The target was the enamine deaminase RidA from the Nitrospinae/Tectomicrobia group.

Target sequence: MFCRAINGKPIYSSVTVVKATDHARVILAGQVSARPDGELVGKGDMTVQIRQVCESIRAGLDHVGATFRDVVRTVTYTVDVPEYFRCQGVRLEYFAAPLPPSTLLGVSRLADPDFLVEIEAEAVIPLERLRNA

Starting minibinder sequence: HRRRTSRYRFDLRRGDVELTGDVEVTIDDEHVDLSIDIRYNGRPSVQKYRMPREDADIVPEIIDTVLEMQLR

In silico complex, binder last:
């Protein structure tokens, strides 16, 4: 199980796998612009934050044998909708068309005031590709 | 005090890609709700956005950017 930790203690699972007969659903918690140790990346910089969030998503997907092409849904939360749209093209470094269904919500605040964006994702893969679950 | 909904259809082509679908924009006193129901060569993809009313002026740019990201 791939977990976020604070002070070395896991506080929630970053990736959960739900197995069915012939496929698995890979559910990722919302990722923010932080390194695995919790250090903020890209203060004040939406493009850098989106990129770091996508790198964290990649790590979670890779851990279980999924790729960005397996993502079937994303939800994005941002404190600055206009800036997000100016920068969102950086997602194409990770996702390719056809792009998955997506919801974007403008919000007043994320868990830390320096986080500008948070993205959660769900993927579906055949069971034979599943790893570390 | 006002609530408006606008809807229009699109059919765009670039190379081997056809994007068809609908855009729906609902604006009320507090929010803008934007739904772009896309079919990428028939494959459905719904893009939904909710933002504060004061960001309404960027909605046309959002629509264009979202569709361009699908067309590469």
């Amino acid at each position: 199980m791939f977990c976020r930790a604070i002070n070395g203690k896991p506080i929630y699972s970053s990736v959960t796998v739900v197995k069915a007969t012939d496929h698995a659903r890979v559910i990722l918690a919302g990722q923010v612009s932080a390194r695995p140790d919790g250090e903020l990346v890209g203060k004040g910089d939406m493009t850098v934050q989106i990129r770091q969030v996508c790198e964290s998503i990649r790590a979670g997907l890779d851990h279980v044998g999924a790729t960005f092409r397996d993502v079937v849904r994303t939800v994005t939360y941002t404190v600055d909708v206009p800036e997000y749209f100016r920068c969102q093209g950086v997602r194409l470094e990770y996702f390719a068309a056809p792009l998955p269904p997506s919801t974007l919500l403008g919000v007043s605040r994320l868990a830390d005031p320096d986080f500008l964006v948070e993205i959660e994702a769900e993927a579906v893969i055949p069971l034979e590709r599943l790893r570390n679950a | 005090h006002r609530r408006r909904t606008s809807r229009y259809r699109f059919d765009l082509r670039r190379g081997d890609v056809e994007l068809t679908g609908d855009v729906e924009v609902t604006i009320d006193d507090e929010h803008v709700d934007l739904s772009i129901d896309i079919r990428y060569n028939g494959r459905p993809s719904v893009q939904k956005y909710r933002m504060p009313r004061e960001d309404a002026d960027i909605v046309p740019e959002i629509i264009d950017t979202v569709l361009e990201m699908q067309l590469r």

All structures and outcomes described here were computed predictions rather than experimental measurements.

## Mutant 1: S45T

Ser45, on the binder's fourth strand, hydrogen-bonded to the backbone of target Leu99. When introduced into the starting design, S45T had no appreciable effect on predicted binding. Threonine retained the hydroxyl group and made the same bond.

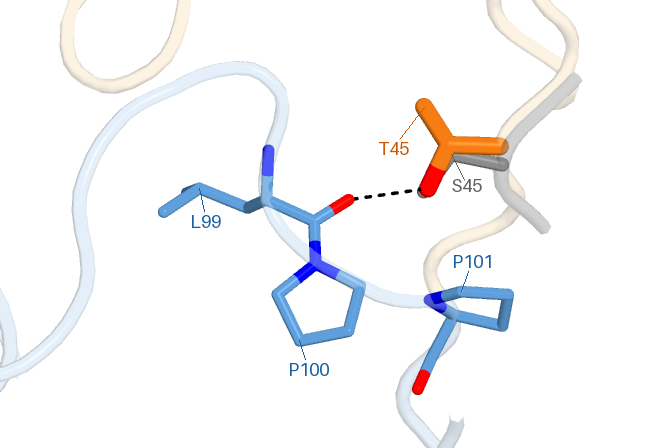
S45T near target Leu99, Pro100 and Pro101, with the old side chain in gray, the new one in orange and target residues in blue. These views use one predicted model apiece and draw its polar contacts as dashes; the description keeps to bonds found in a majority of the models.

## Mutant 2: R72Q

The binder's C-terminal Arg72 grazed target Ala97. With R72Q present, the modelled hold on the target was essentially unchanged. Gln72 brushed target Leu92 instead. Elsewhere, binder Tyr49 traded its contact with target Phe85 for a hydrogen bond to target Gln88, Thr65 shifted the opposite way, and Glu61 also reached Phe85, all without net benefit.

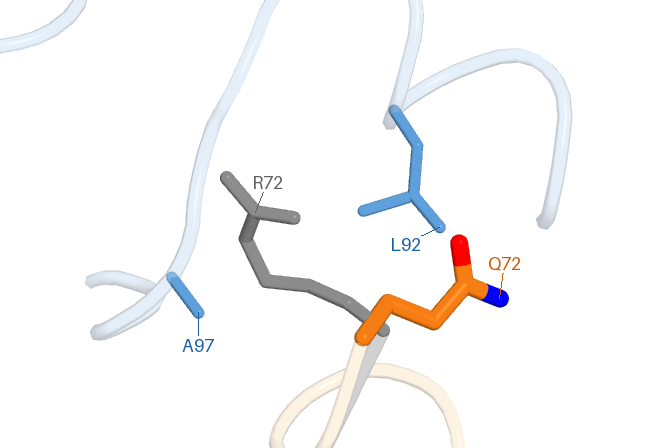
R72Q with target Leu92 and Ala97.

## Mutant 3: V17I

Val17, on the binder's second strand, had no persistent target contact. The V17I variant was predicted to bind about as tightly as the baseline. Isoleucine also stayed clear of the target, and binder Thr65 lost its contact with target Gln88 at no evident cost.

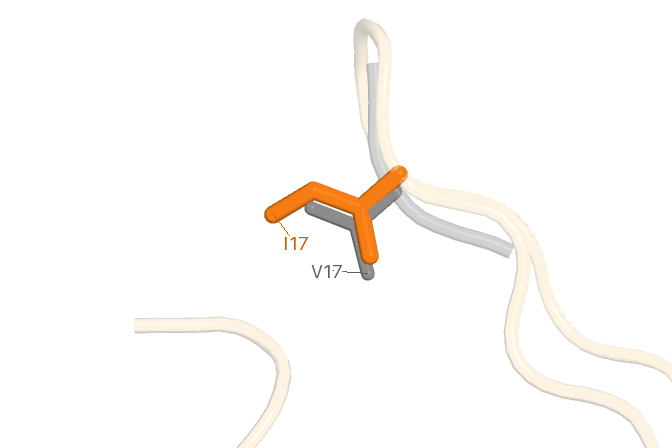
V17I, with no target residue near enough to be drawn.

## Mutant 4: M51F

Met51, on the binder's fourth strand, lay against target Val81. M51F appeared strongly favorable to predicted binding, and this mutant became the baseline. Phe51 met the same valine, so no new partner explained the gain. A broad, rigid ring may have covered this hydrophobic spot better than flexible methionine.

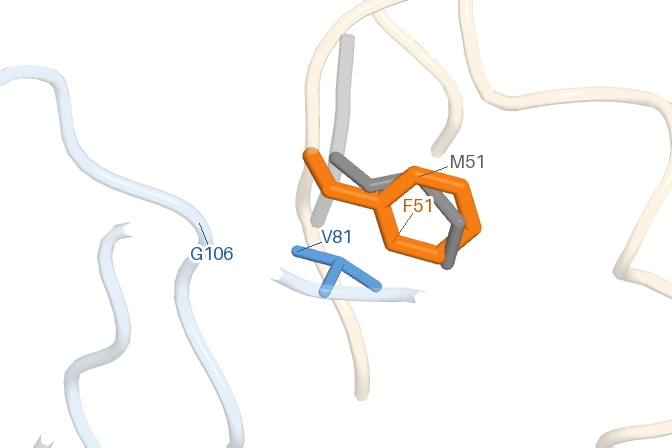
M51F with target Val81 and Gly106.

## Mutant 5: R72Q

In the new baseline, binder Arg72 had no lasting target contact. Introducing R72Q left computed binding much as it was. Gln72 again only skimmed target Leu92, suggesting that the terminal side chain contributed little.

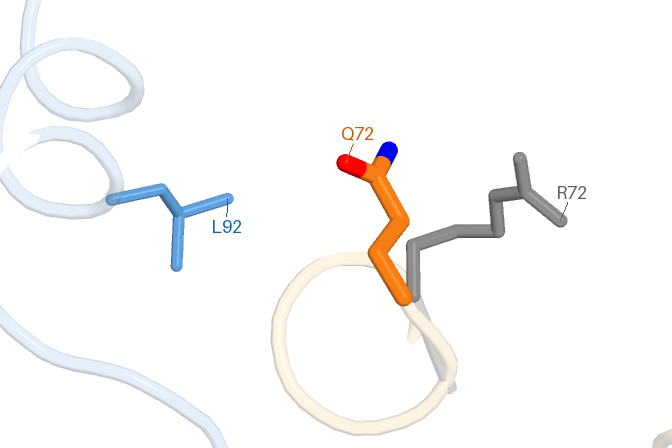
R72Q with target Leu92.

## Mutant 6: Y40L

Tyr40, on the binder's third strand, rested against Ala97 and Pro98 in a target loop. With Y40L in place, the predicted grip loosened greatly. Leu40 kept Pro98 but lost Ala97. Aromatic rings stack well against proline, and the smaller leucine probably could not cover the loop in the same way.

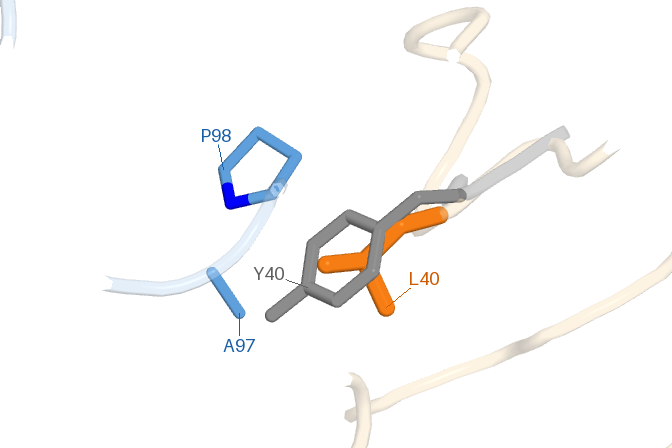
Y40L with target Ala97 and Pro98.

## Mutant 7: R43K

Arg43, on the binder's fourth strand, also contacted target Pro98. The R43K complex was modelled to be about as tight as the baseline complex. Lysine preserved both the contact and the positive charge, so arginine's guanidinium group seemed dispensable.

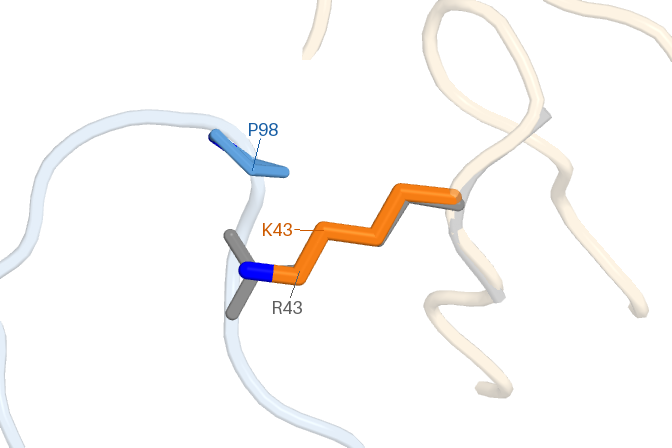
R43K with target Pro98.

## Mutant 8: M69W

Met69, in the binder's helix, touched target Gln88, Leu92 and Leu99. M69W seemed inconsequential for predicted binding. Trp69 kept these partners and added target Gly89, while binder Ile58 shifted from target Val81 to Phe85. The site apparently had room for a larger hydrophobic group without rewarding it.

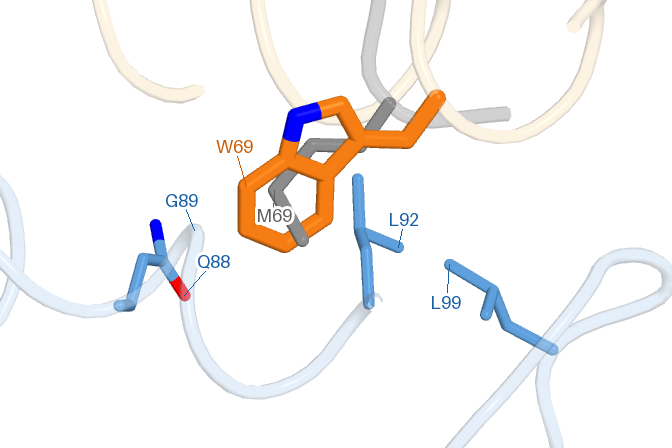
M69W with target Gln88, Gly89, Leu92 and Leu99.

## Mutant 9: F51I

Binder Phe51 sat against target Val81. When introduced into the baseline, F51I severely impaired predicted binding. Ile51 still reached Val81, so the identity of the partner again failed to explain the change. Since methionine and isoleucine both fared much worse than phenylalanine, aromatic size and shape probably mattered beyond hydrophobicity alone.

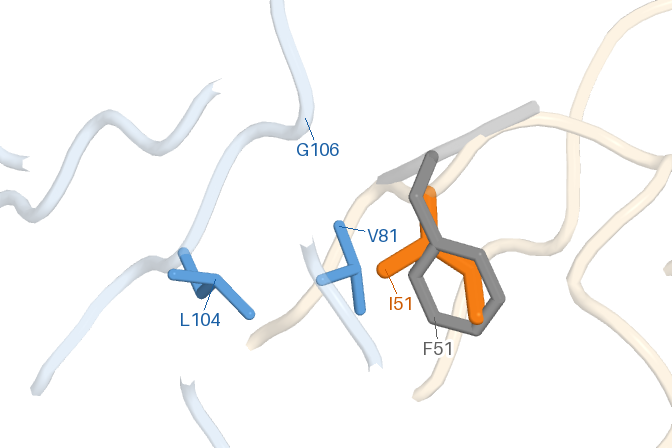
F51I with target Val81, Leu104 and Gly106.

## Mutant 10: S45T

Binder Ser45 still hydrogen-bonded to the backbone of target Leu99. With S45T present, this time alongside Phe51, the modelled hold tightened, and the mutant became the baseline. Thr45 made the same bond. Threonine's preference for strands may have steadied the site, although the contacts did not explain why the substitution had been neutral earlier.

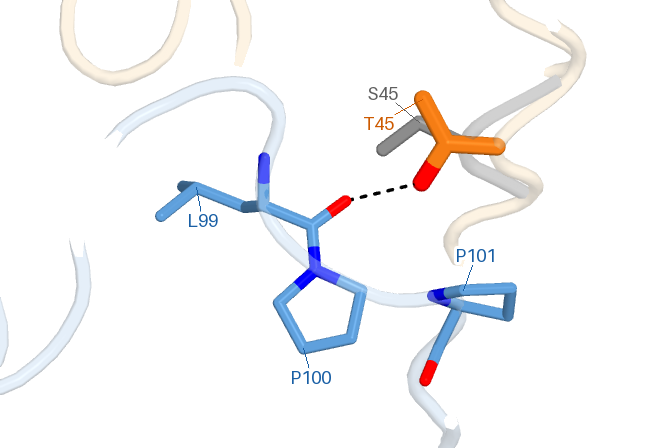
S45T with target Leu99, Pro100 and Pro101.

## Mutant 11: Q70A

Gln70, in the binder's helix, lay against target Leu99 and hydrogen-bonded to its backbone. The Q70A variant was predicted to bind far less tightly than the baseline. Ala70 lost the bond and only grazed target Ala97 and Leu99. Binder Met69 also lost Leu99, and Ile58 lost target Val81, suggesting that the glutamine had helped seat the whole helix.

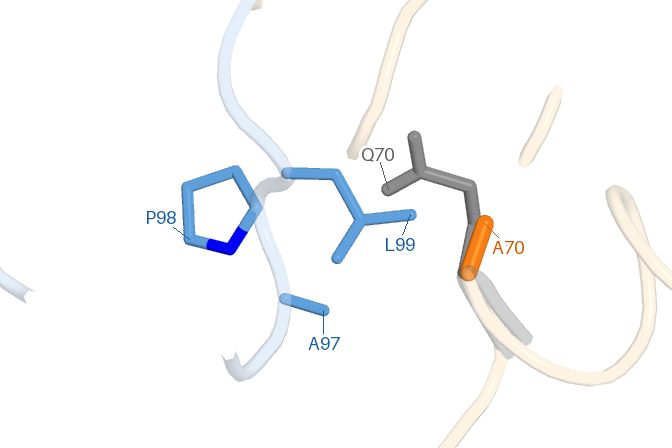
Q70A with target Ala97, Pro98 and Leu99.

## Mutant 12: R50V

Arg50, on the binder's fourth strand, formed backbone-to-backbone hydrogen bonds with target Leu104 and Gly106 and leaned on Leu105. R50V appeared to make little difference to computed binding. Val50 retained all these interactions, as expected for strand pairing that uses the main chain.

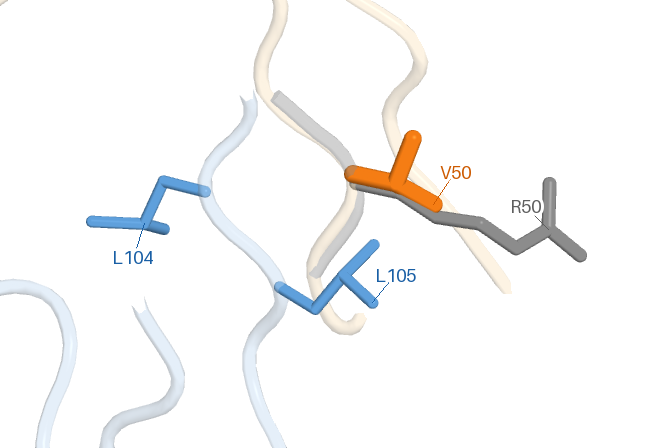
R50V with target Leu104 and Leu105.

## Mutant 13: D55E

Asp55, in the binder loop preceding the helix, contacted target Pro82. Introducing D55E sharply weakened predicted binding. Glu55 kept the charge and the proline contact, leaving the loss without a clear explanation. The longer side chain may have fitted poorly or disturbed the loop's conformation.

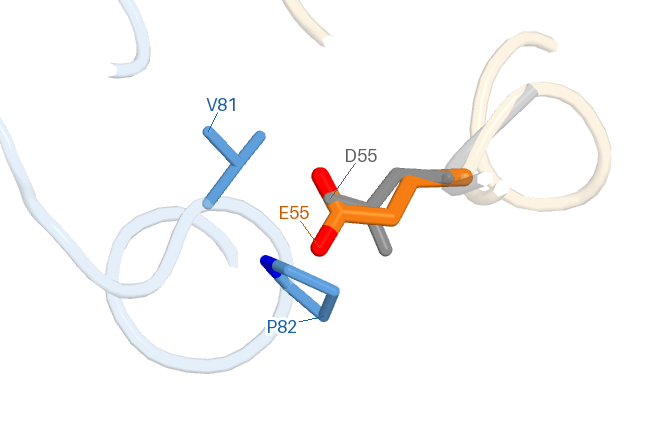
D55E with target Val81 and Pro82.

## Mutant 14: R43K

Binder Arg43 remained in contact with target Pro98. With R43K added to the Phe51 and Thr45 baseline, the modelled grip held steady. This time lysine made no persistent target contact, implying that the interaction was peripheral.

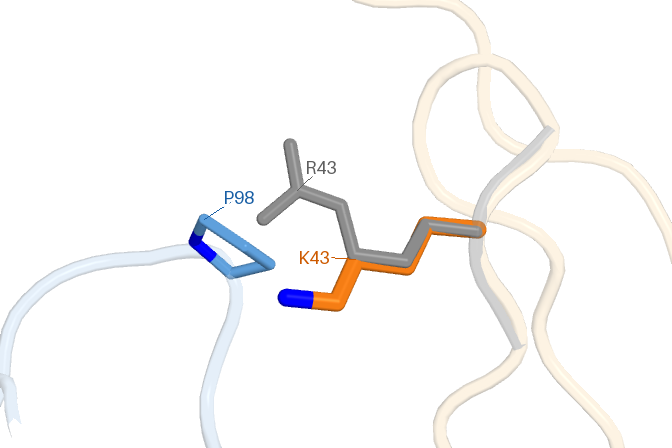
R43K with target Pro98.

## Mutant 15: R50S

Binder Arg50 paired through its backbone with target Leu104 and Gly106 and touched Leu105. The R50S complex was predicted to be about as tight as the baseline complex. Ser50 lost Leu105 but kept the hydrogen bonds. Together with the valine result, this suggested that the main chain did the work here.

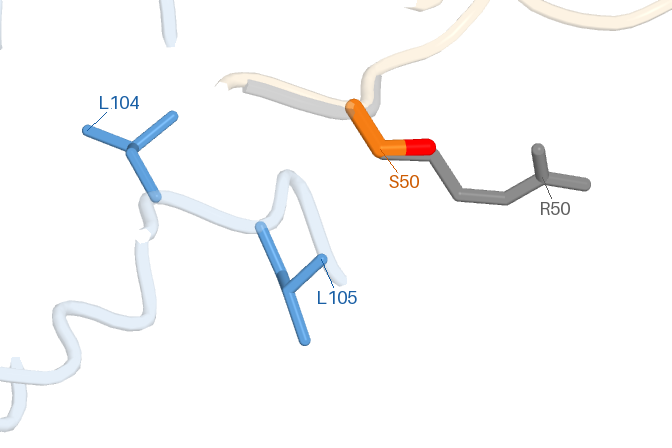
R50S with target Leu104 and Leu105.

## Mutant 16: Y40R

Binder Tyr40 covered target Ala97 and Pro98. Y40R appeared highly unfavorable to predicted binding. The mutant could not be placed reliably on the target, so its contacts could not be interpreted. As with leucine, loss of the aromatic ring was a plausible cause, perhaps compounded by a charge beside these nonpolar residues.

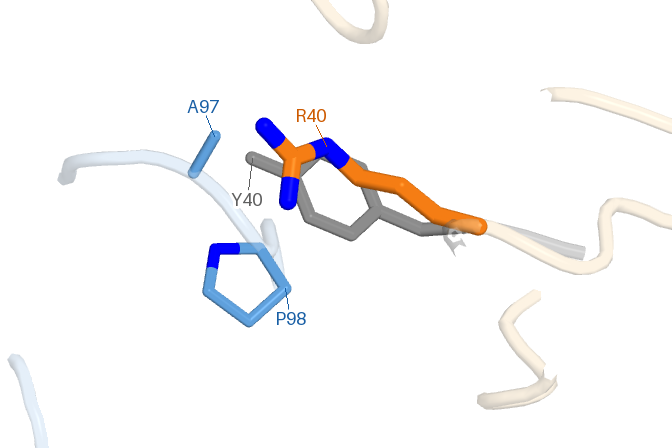
Y40R with target Ala97 and Pro98.

## Mutant 17: V66Q

Val66, in the binder's helix, made only glancing contact with target Gln88. When introduced, V66Q improved predicted binding, and the mutant became the baseline. Gln66 lightly touched target Leu99 instead, which hardly accounted for the gain. Glutamine favors helices more than β-branched valine does and may have stabilized this one.

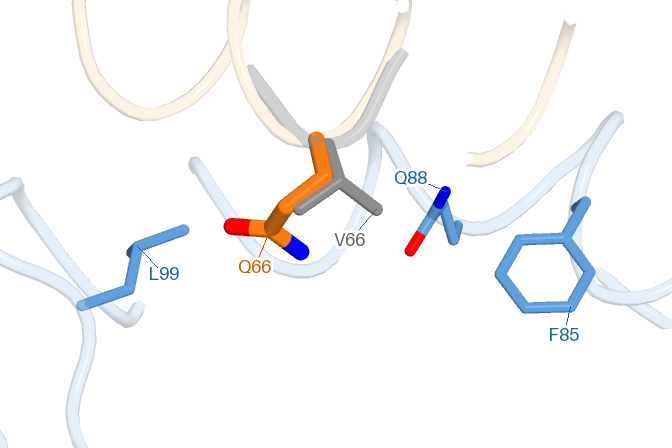
V66Q with target Phe85, Gln88 and Leu99.

## Mutant 18: S35T

Ser35, on the binder's third strand, had no sustained target contact. With S35T present, the computed hold on the target stayed about the same. Thr35 likewise remained outside the interface, which probably explained the lack of effect.

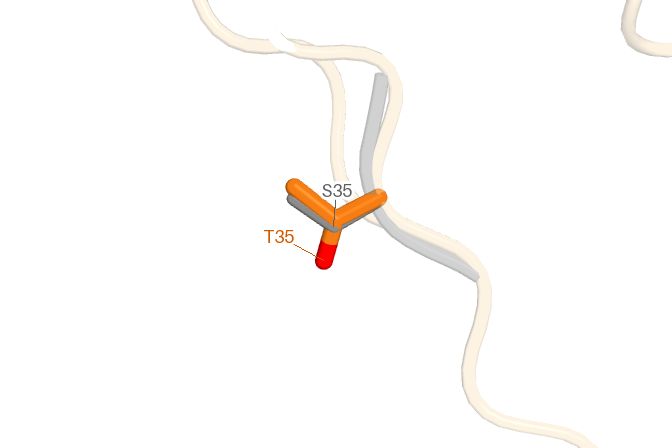
S35T, with no target residue near enough to be drawn.

## The final design

The best design carried M51F, S45T and V66Q. Its interface was modelled with confidence, and it was predicted to bind far better than the starting design.

Final sequence: HRRRTSRYRFDLRRGDVELTGDVEVTIDDEHVDLSIDIRYNGRPTVQKYRFPREDADIVPEIIDTQLEMQLR

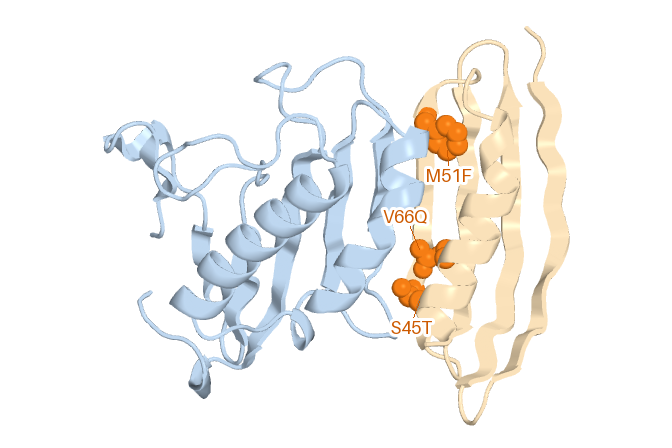
The final complex, with the target in pale blue, the binder in pale orange and the side chains that differ from the start as orange spheres.

## What the target wants from a binder

The predictions favored a binder strand paired with the target's strand, through backbone hydrogen bonds from Val46, Lys48 and Arg50 to target Ser102, Leu104 and Gly106. Side chains anchored both ends of this pairing. At one end, aromatic Phe51 met target Val81, and the short Asp55 met Pro82. At the other, aromatic Tyr40 covered target Ala97 and Pro98, while the polar Thr45, Gln47 and Gln70 hydrogen-bonded to the loop backbone at Leu99 and Pro100.

Between them, binder Tyr49, Ile58 and Ile62 gathered around target Phe85, although these positions were never varied. Methionine or tryptophan served at binder position 69, against target Leu92 and Leu99, and glutamine was preferred to valine at 66. Binder positions 17, 35, 43, 50 and 72 tolerated the substitutions tried.

The predictions disfavored replacing the aromatic rings at 40 and 51, shortening Gln70 to alanine, and lengthening Asp55 to glutamate. At positions 51 and 55, keeping the same target partner was not enough to preserve predicted binding.